Antibody edits against a DUF2093 domain-containing protein

How can an antibody cover a surface where oily side chains sit beside charged ones? Burying the first kind is favorable, while burying the second is costly unless something replaces the lost water. The DUF2093 domain-containing protein from Pseudomonadota poses this problem along a helix and its neighboring loops. All structures here are computed rather than measured, as is every verdict on whether binding rises, falls or holds.

The target: MLMSQSGRLARLHYLSGGFRQLSAGDHVVCAVSGQTIPLDMLRYWCAERQEAYATAEISVRRHLEGK

The starting antibody Fv: VH: QVQLVQSGAEVKKPGSSVKVSCKASGGTDSNYLIHWVRQAPGQGLEWMGIILFSSGKKYYNQRFKGRVTITADESTSTAYMELSSLRSEDTAVYYCARTPKDEGLSLYIKVWGQGTLVTVSS VL: DIVMTQTPLSLSVTPGQPASISCRSSQSLVSPYFPTSLHWYLQKPGQSPQLLIYEVSKRASGVPDRFSGSGSGTDFTLKISRVEAEDVGVYYCMQLHKLPFTFGQGTKLEIK

Modelled complex:
């Protein structure tokens, strides 16, 4: 049965080349800005930190921070 | 403190490629950005792209899409920029430049290399 | 792309007099999460660019206090309170707010 995932926060597992969805949901939240990121628009993340980012610029700055 | 030393000047024919190196010395970490910026004779500065050393993530100015390849060798603290299908308009000084590791809040170029003149002529 | 527009493109100044360079961005550079990434560089004749002012108003190490930066949003200014012969060169503003990163066209400062 295909169910709507609208409005639910997803849990993802991030890899360097992609991500895997662990729970039902249609979005994640940017770790820096708090912006909602629809899963089909998610393009930036850090596998080491397990964080999603809204923009390339946020991703660059966050990756530049100490690990 | 940190210094960037670039490879020497090059003379190239149209249609060939050039690869410029940029070695960082005096740095204490591997998590920084190397920018590539060029300057044609008598012209302003043009940003070409960046590489984040620790992750290898790269971002290019779309004006150079398909012709620029930026790479890094973390073990030697050296970044490279390769420009292919050279034209006479690519004659310029090519600079590498560094944004140091930071708490992620301050993003600015702090250090510039000495520049590498690439001349493209038949 | 964010277009950075500098005025004037050329400036001729008598030694000891003030100079002012404007930089305008086509989009706001304000971020609620990061400092404003608007920076100024000086390229002296025959040299690589060097950092002068970062984050709008912060002087880089070794930069004399006659250099100051100000502005916000889309409108930024570099001021030199008393121009000296060593200040000759091309001044560039740069934004690192949004990719691709971009420079202004440059302002050439000469001594009259």
């Amino acid at each position: 049965m295909l169910m709507s995932q609208s409005g639910r926060l997803a849990r993802l597992h991030y890899l360097s080349g992609g991500f895997r969805q662990l729970s039902a949901g249609d979005h994640v939240v940017c770790a820096v800005s708090g912006q909602t990121i629809p899963l089909d628009m998610l393009r930036y993340w850090c596998a080491e930190r397990q964080e999603a980012y809204a923009t390339a610029e946020i991703s660059v700055r966050r990756h530049l921070e100490g690990k | 403190q940190v210094q960037l030393v670039q490879s020497g000047a090059e003379v190239k024919k149209p249609g060939s490629s050039v690869k410029v190196s940029c070695k960082a010395s005096g740095g204490t970490d591997s998590n920084y950005l190397i920018h590539w910026v060029r300057q044609a004779p008598g012209q302003g500065l043009e940003w070409m792209g960046i590489i984040l050393f620790s992750s290898g993530k790269k971002y290019y100015n779309q004006r150079f899409k398909g012709r620029v390849t930026i790479t890094a060798d973390e073990s030697t603290s050296t970044a490279y920029m390769e420009l292919s299908s050279l034209r006479s308009e690519d004659t310029a000084v090519y600079y590498c430049a560094r944004t140091p590791k930071d708490e992620g809040l301050s993003l600015y170029i702090k250090v510039w290399g000495q520049g590498t003149l690439v001349t493209v002529s038949s | 792309d964010i277009v950075m527009t500098q005025t004037p493109l050329s400036l001729s100044v008598t030694p000891g007099q003030p100079a002012s360079i404007s930089c305008r961005s086509s989009q706001s550079l304000v971020s609620p999460y990061f400092p404003t990434s608007l920076h100024w560089y000086l390229q002296k004749p025959g040299q690589s660019p060097q950092l002068l002012i970062y984050e709008v108003s912060k002087r880089a190490s070794g930069v004399p206090d006659r250099f100051s930066g100000s502005g916000s949003g889309t409108d930024f200014t570099l001021k030199i309170s008393r121009v000296e012969a060593e200040d000759v060169g091309v001044y560039y503003c740069m934004q690192l707010h949004k990719l691709p990163f971009t420079f202004g066209q440059g302002t050439k400062l000469e001594i009259k």

Binder residues are marked HC (heavy chain) or LC (light chain), and unmarked residues are the target's. Numbering is sequential along each chain. Each design is made from the incumbent, the best so far, and compared with it.

What happens to binding in the LC Ser37→Lys design? It likely goes down. LC Ser37, in CDR-L1, hydrogen-bonds to Arg61 on the target helix, and the lysine variant cannot be placed reliably. A long, positive side chain plausibly crowds and repels the arginine. The start remains the incumbent.

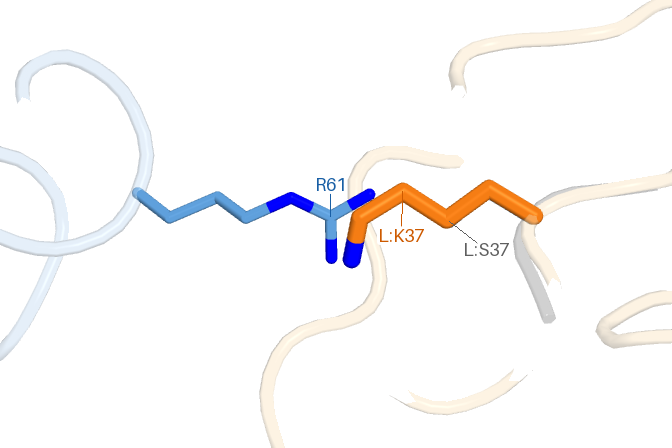
LC Ser37→Lys is laid onto the earlier pose near Arg61, with the old side chain gray, the new one orange and the target blue. In every panel, a dashed line is a polar contact in that particular model; the text counts only contacts that most of the models share.

Does HC Thr99→Ala + HC Asp102→Glu improve binding? No, a regression is predicted. Both original CDR-H3 residues only graze Leu64, and the variant yields no dependable structure. Such faint contacts do not explain the loss, and neither edit can be blamed alone.

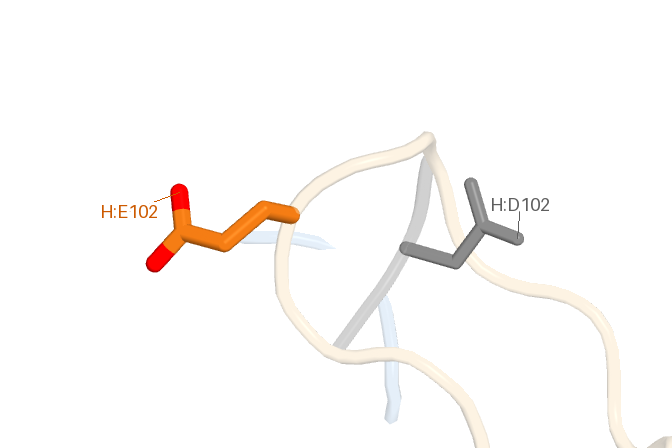
HC Asp102→Glu is laid onto the earlier pose, with no target residue close enough to draw.

Suppose LC Leu96→Asp is introduced: what happens to binding? It probably weakens. LC Leu96, in CDR-L3, hydrogen-bonds to Arg61 through its backbone. An acid near arginine sounds attractive, but a backbone bond needs no charged side chain, and the variant's pose is uncertain. Leucine may support the loop shape that presents this backbone.

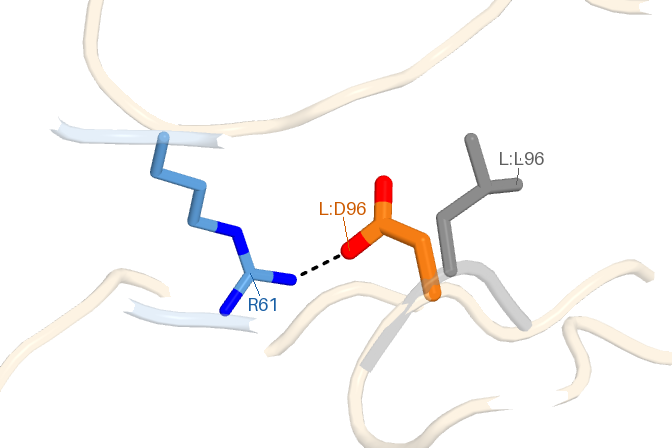
LC Leu96→Asp is shown with Arg61.

Does LC Phe34→Lys give the target a stronger partner? No, the prediction is a weaker one. LC Phe34, in CDR-L1, rests against Val32, Ile58 and Arg61, whereas the lysine design finds no convincing fit. The edit removes a flat, nonpolar surface and brings a positive charge near arginine, and either could hurt.

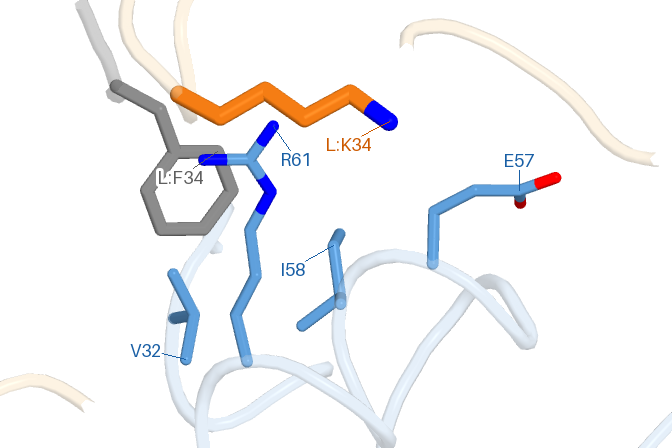
LC Phe34→Lys is laid onto the earlier pose with Val32, Glu57, Ile58 and Arg61.

How does HC Leu107→Trp change the interaction? It is expected to weaken it. HC Leu107, in CDR-H3, lies against Arg61, and with tryptophan the complex cannot be modelled with confidence. Both residues are hydrophobic, so the trouble may be the bulk of the rigid double ring.

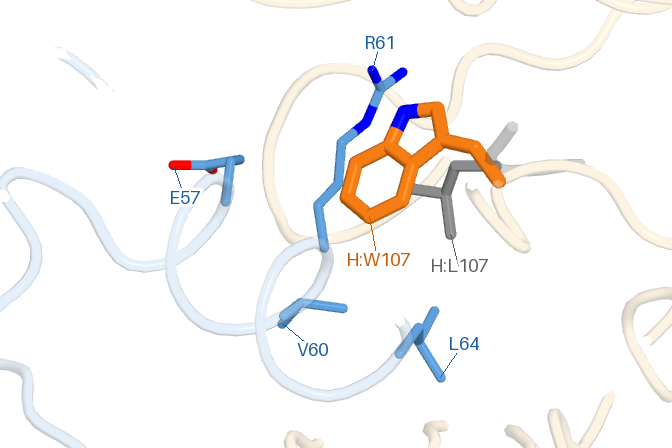
HC Leu107→Trp is shown with Glu57, Val60, Arg61 and Leu64.

Is HC Gly104→Glu + HC Leu105→Ala an upgrade? No, it is a predicted downgrade. In CDR-H3, HC Gly104 brushes Arg61 and Glu65, while the backbone of HC Leu105 hydrogen-bonds to Arg61. No trustworthy pose emerges for the variant. Glutamate might repel Glu65 or restrict the loop, and alanine offers less nonpolar surface, but these effects cannot be separated. The start is still the incumbent.

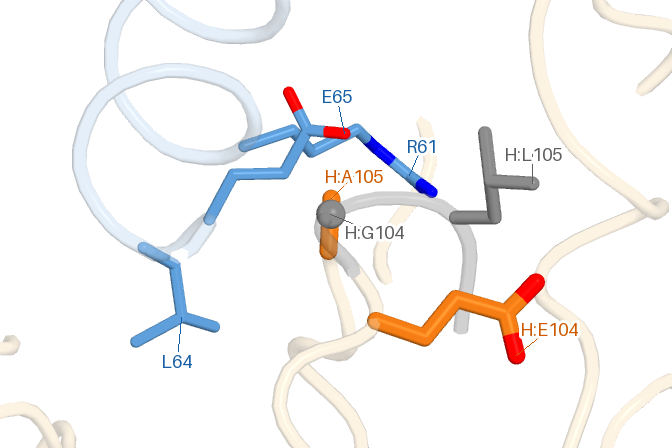
HC Gly104→Glu + HC Leu105→Ala is laid onto the earlier pose with Arg61, Leu64 and Glu65.

What happens to binding with HC Gly56→Asp + HC Lys57→Gln? It likely goes up by a wide margin. In CDR-H2, HC Lys57 leans on His63, whereas the glutamine hydrogen-bonds to both Ser59 and His63. An amide can donate and accept hydrogen bonds, which suits a hydroxyl and an imidazole. HC position 56 has no steady target contact before or after, and LC Phe34 loses its packing with Val32. The new bonds are a plausible cause, although the gain belongs to the pair. Both edits are carried forward in the new incumbent.

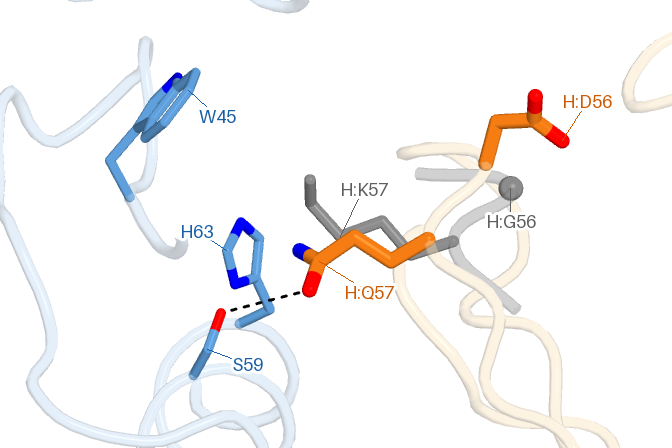
HC Gly56→Asp + HC Lys57→Gln is shown with Trp45, Ser59 and His63.

Does HC Lys101→Val + LC Leu99→Ala represent an improvement? No, the computed result is a large regression. HC Lys101, in CDR-H3, skims the target from Leu64 to Lys67. LC Leu99, in CDR-L3, packs against Glu57 and hydrogen-bonds to it through the backbone. The variant has no reliable pose, and this design alone cannot apportion the loss between the missing charge and the missing packing.

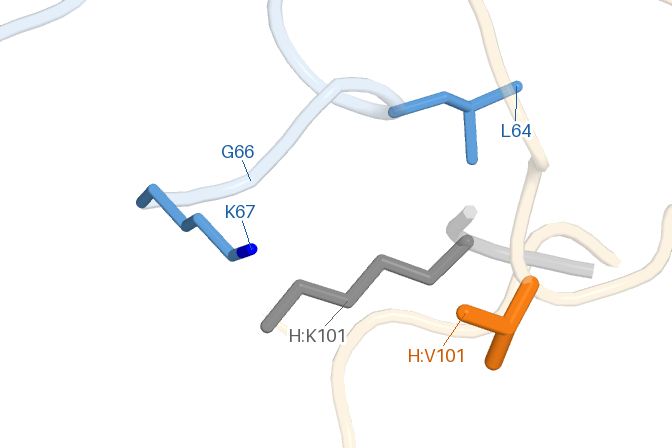
HC Lys101→Val is laid onto the earlier pose with Leu64, Gly66 and Lys67.

Suppose LC Phe34→Met is introduced: what becomes of binding? It probably weakens sharply. The incumbent's ring lies against Ile58 and Arg61, and with methionine the binder's placement becomes doubtful. Methionine is nonpolar but flexible, and lacks an aromatic face. Since lysine also loses here, the ring itself seems to matter.

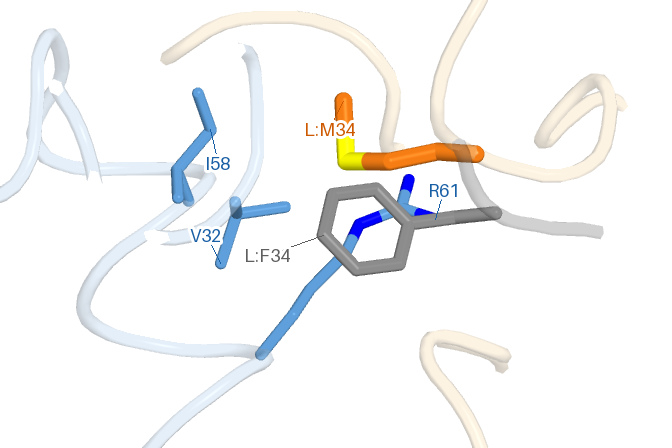
LC Phe34→Met is shown with Val32, Ile58 and Arg61.

Does LC Lys98→Asn make a stronger partner than the incumbent? No, a much weaker one is predicted. LC Lys98, in CDR-L3, hardly reaches Glu57, and the variant cannot be positioned with certainty. So light a contact does not explain so large a loss, although longer-range attraction between lysine and glutamate may contribute.

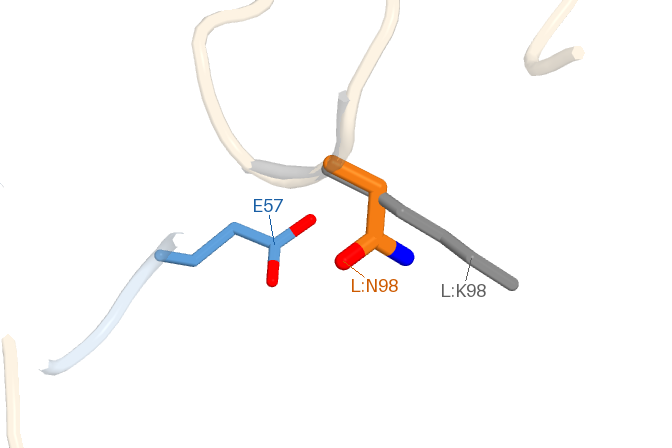
LC Lys98→Asn is laid onto the earlier pose with Glu57.

How does LC Leu99→Ala alone change the interaction? It is predicted to weaken it greatly, again leaving no dependable pose. Alanine could in principle keep the backbone bond to Glu57, so the leucine side chain probably matters, either by packing or by steadying that bond. This edit suffices for a large loss, which leaves the effect of HC Lys101→Val unknown.

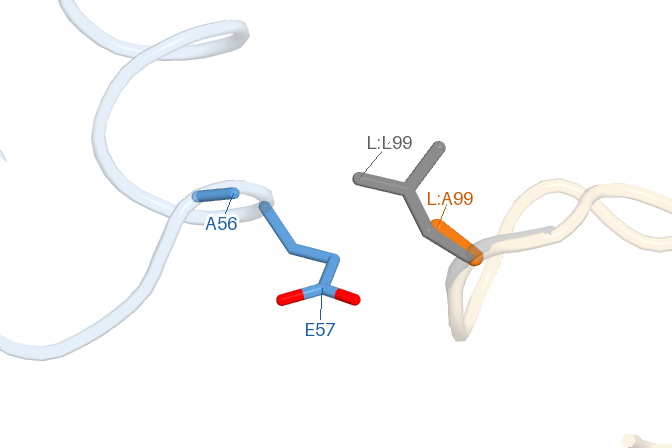
LC Leu99→Ala is laid onto the earlier pose with Ala56 and Glu57.

Is HC Asn31→Arg + HC Leu107→Lys an upgrade over the incumbent? No, it is modelled as a downgrade. HC Asn31, in CDR-H1, grazes His63 and Leu64, while the arginine packs against Glu48 and forms a salt bridge with it. HC position 107, however, trades packing on Val60 and Arg61 for a faint touch on Leu64. The pose shifts: HC Leu33 moves from Val60 to His63, HC Leu52 leaves Leu64, and HC Gln57 loses its bond to His63, though LC Phe34 gains Val32 and Arg62. The new contacts apparently fail to repay the disturbed grip on the helix, and neither edit is kept.

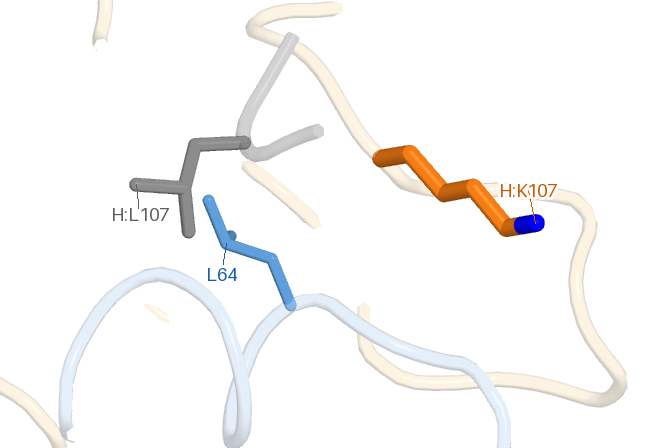
HC Leu107→Lys is shown with Leu64, the old binder laid onto the new pose.

What happens to binding in the HC Glu103→Lys design? It likely goes up. This CDR-H3 glutamate has no steady target contact, whereas lysine just reaches Glu65. LC Phe34 also regains Val32. Reversing the charge plausibly turns repulsion from Glu65 into attraction, even without a salt bridge. This design becomes the incumbent.

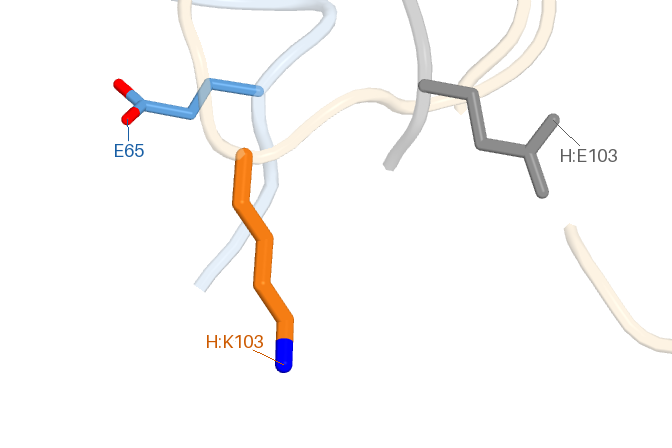
HC Glu103→Lys is shown with Glu65, the old binder laid onto the new pose.

Does HC Leu107→Tyr improve binding? No, a large regression is predicted. Leucine packs against Arg61, while tyrosine covers Val60, Arg61 and Leu64. HC Gln57 gains a hydrogen bond to the backbone of Trp45, and the backbone of LC Pro35 gains one to Arg61, but HC Leu105 stops packing against Arg61. The contacts alone do not explain the size of the drop. As with tryptophan, a bulky ring may disturb the fit around the arginine. Leucine stays.

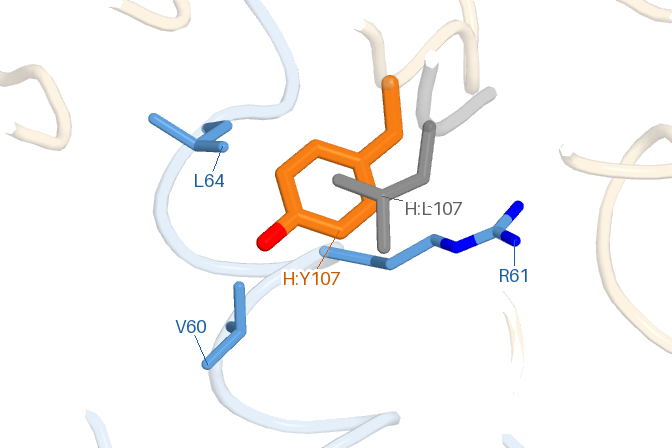
HC Leu107→Tyr is shown with Val60, Arg61 and Leu64.

Suppose HC Asp102→Thr is introduced: how does binding respond? It likely improves. Aspartate only brushes Leu64 and Glu65, whereas threonine forms backbone-to-backbone hydrogen bonds with Leu64 and Gly66. The backbone of HC Gly104 also bonds to Glu65, although LC Phe34 lets go of Val32 and Ile58. Threonine may act indirectly, removing a negative charge near Glu65 and favoring an extended backbone. That fits the earlier loss with glutamate here, though a second edit accompanied it. The threonine is carried forward.

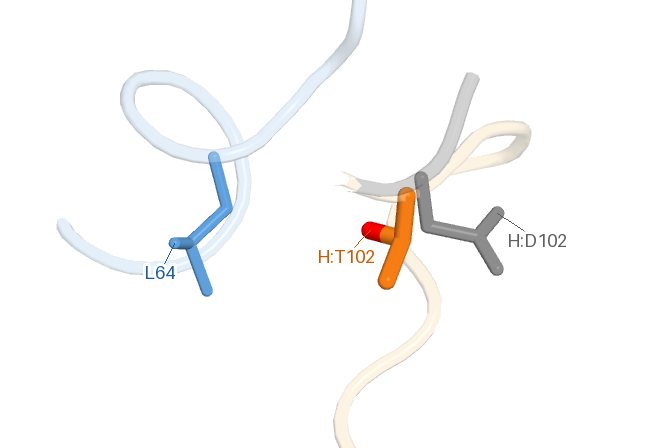
HC Asp102→Thr is shown with Leu64.

Does HC Ser106→Tyr give the target a stronger partner? No, a weaker one is expected. Either residue at this CDR-H3 position makes only glancing contact with Arg61, and the variant loses the bond from the HC Gly104 backbone to Glu65. The larger side chain seems to unsettle the loop without adding useful packing.

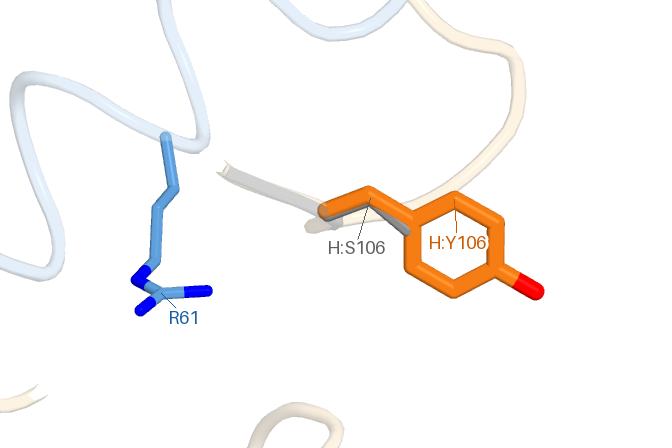
HC Ser106→Tyr is shown with Arg61.

The best design overall carries HC Gly56→Asp + HC Lys57→Gln + HC Asp102→Thr + HC Glu103→Lys. Its predicted binding is far better than the start's, and its interface is modelled with confidence.

Its sequence: VH: QVQLVQSGAEVKKPGSSVKVSCKASGGTDSNYLIHWVRQAPGQGLEWMGIILFSSDQKYYNQRFKGRVTITADESTSTAYMELSSLRSEDTAVYYCARTPKTKGLSLYIKVWGQGTLVTVSS VL: DIVMTQTPLSLSVTPGQPASISCRSSQSLVSPYFPTSLHWYLQKPGQSPQLLIYEVSKRASGVPDRFSGSGSGTDFTLKISRVEAEDVGVYYCMQLHKLPFTFGQGTKLEIK

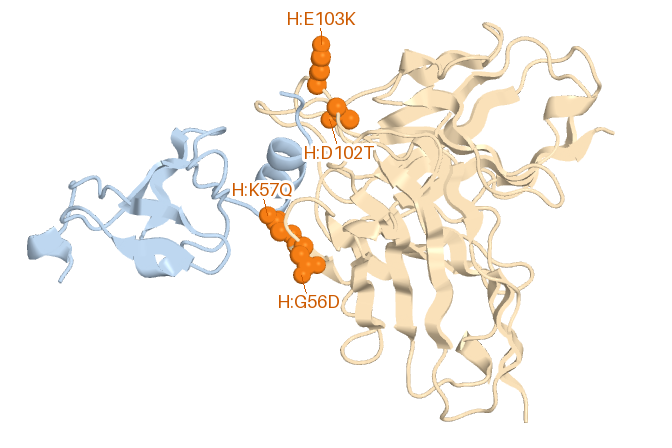
The whole final complex is shown with the target pale blue, the binder pale orange and the side chains that differ from the start as orange spheres.

What, then, does this target want? The predictions favor a close fit around Arg61, with packing from LC Phe34, HC Leu105 and HC Leu107, and hydrogen bonds from LC Ser37 and the backbones of LC Leu96 and HC Leu105. In the best model, HC Leu33, HC Leu52 and HC Tyr59 together cover the nonpolar face formed by Ala56, Val60 and Leu64. Near Glu57, the predictions favor keeping both LC Leu99 and the positive LC Lys98.

They also favor an amide at HC 57 for Ser59 and His63, tested only alongside HC Asp56. Near Glu65 they prefer threonine at HC 102 and lysine at HC 103 to acids, with the CDR-H3 backbone bonding to the target from Leu64 to Gly66. They disfavor large rings at HC 106 and HC 107, lysine at LC 37, aspartate at LC 96, and loss of the ring at LC 34. Added contacts do not ensure better predicted binding when existing ones are displaced.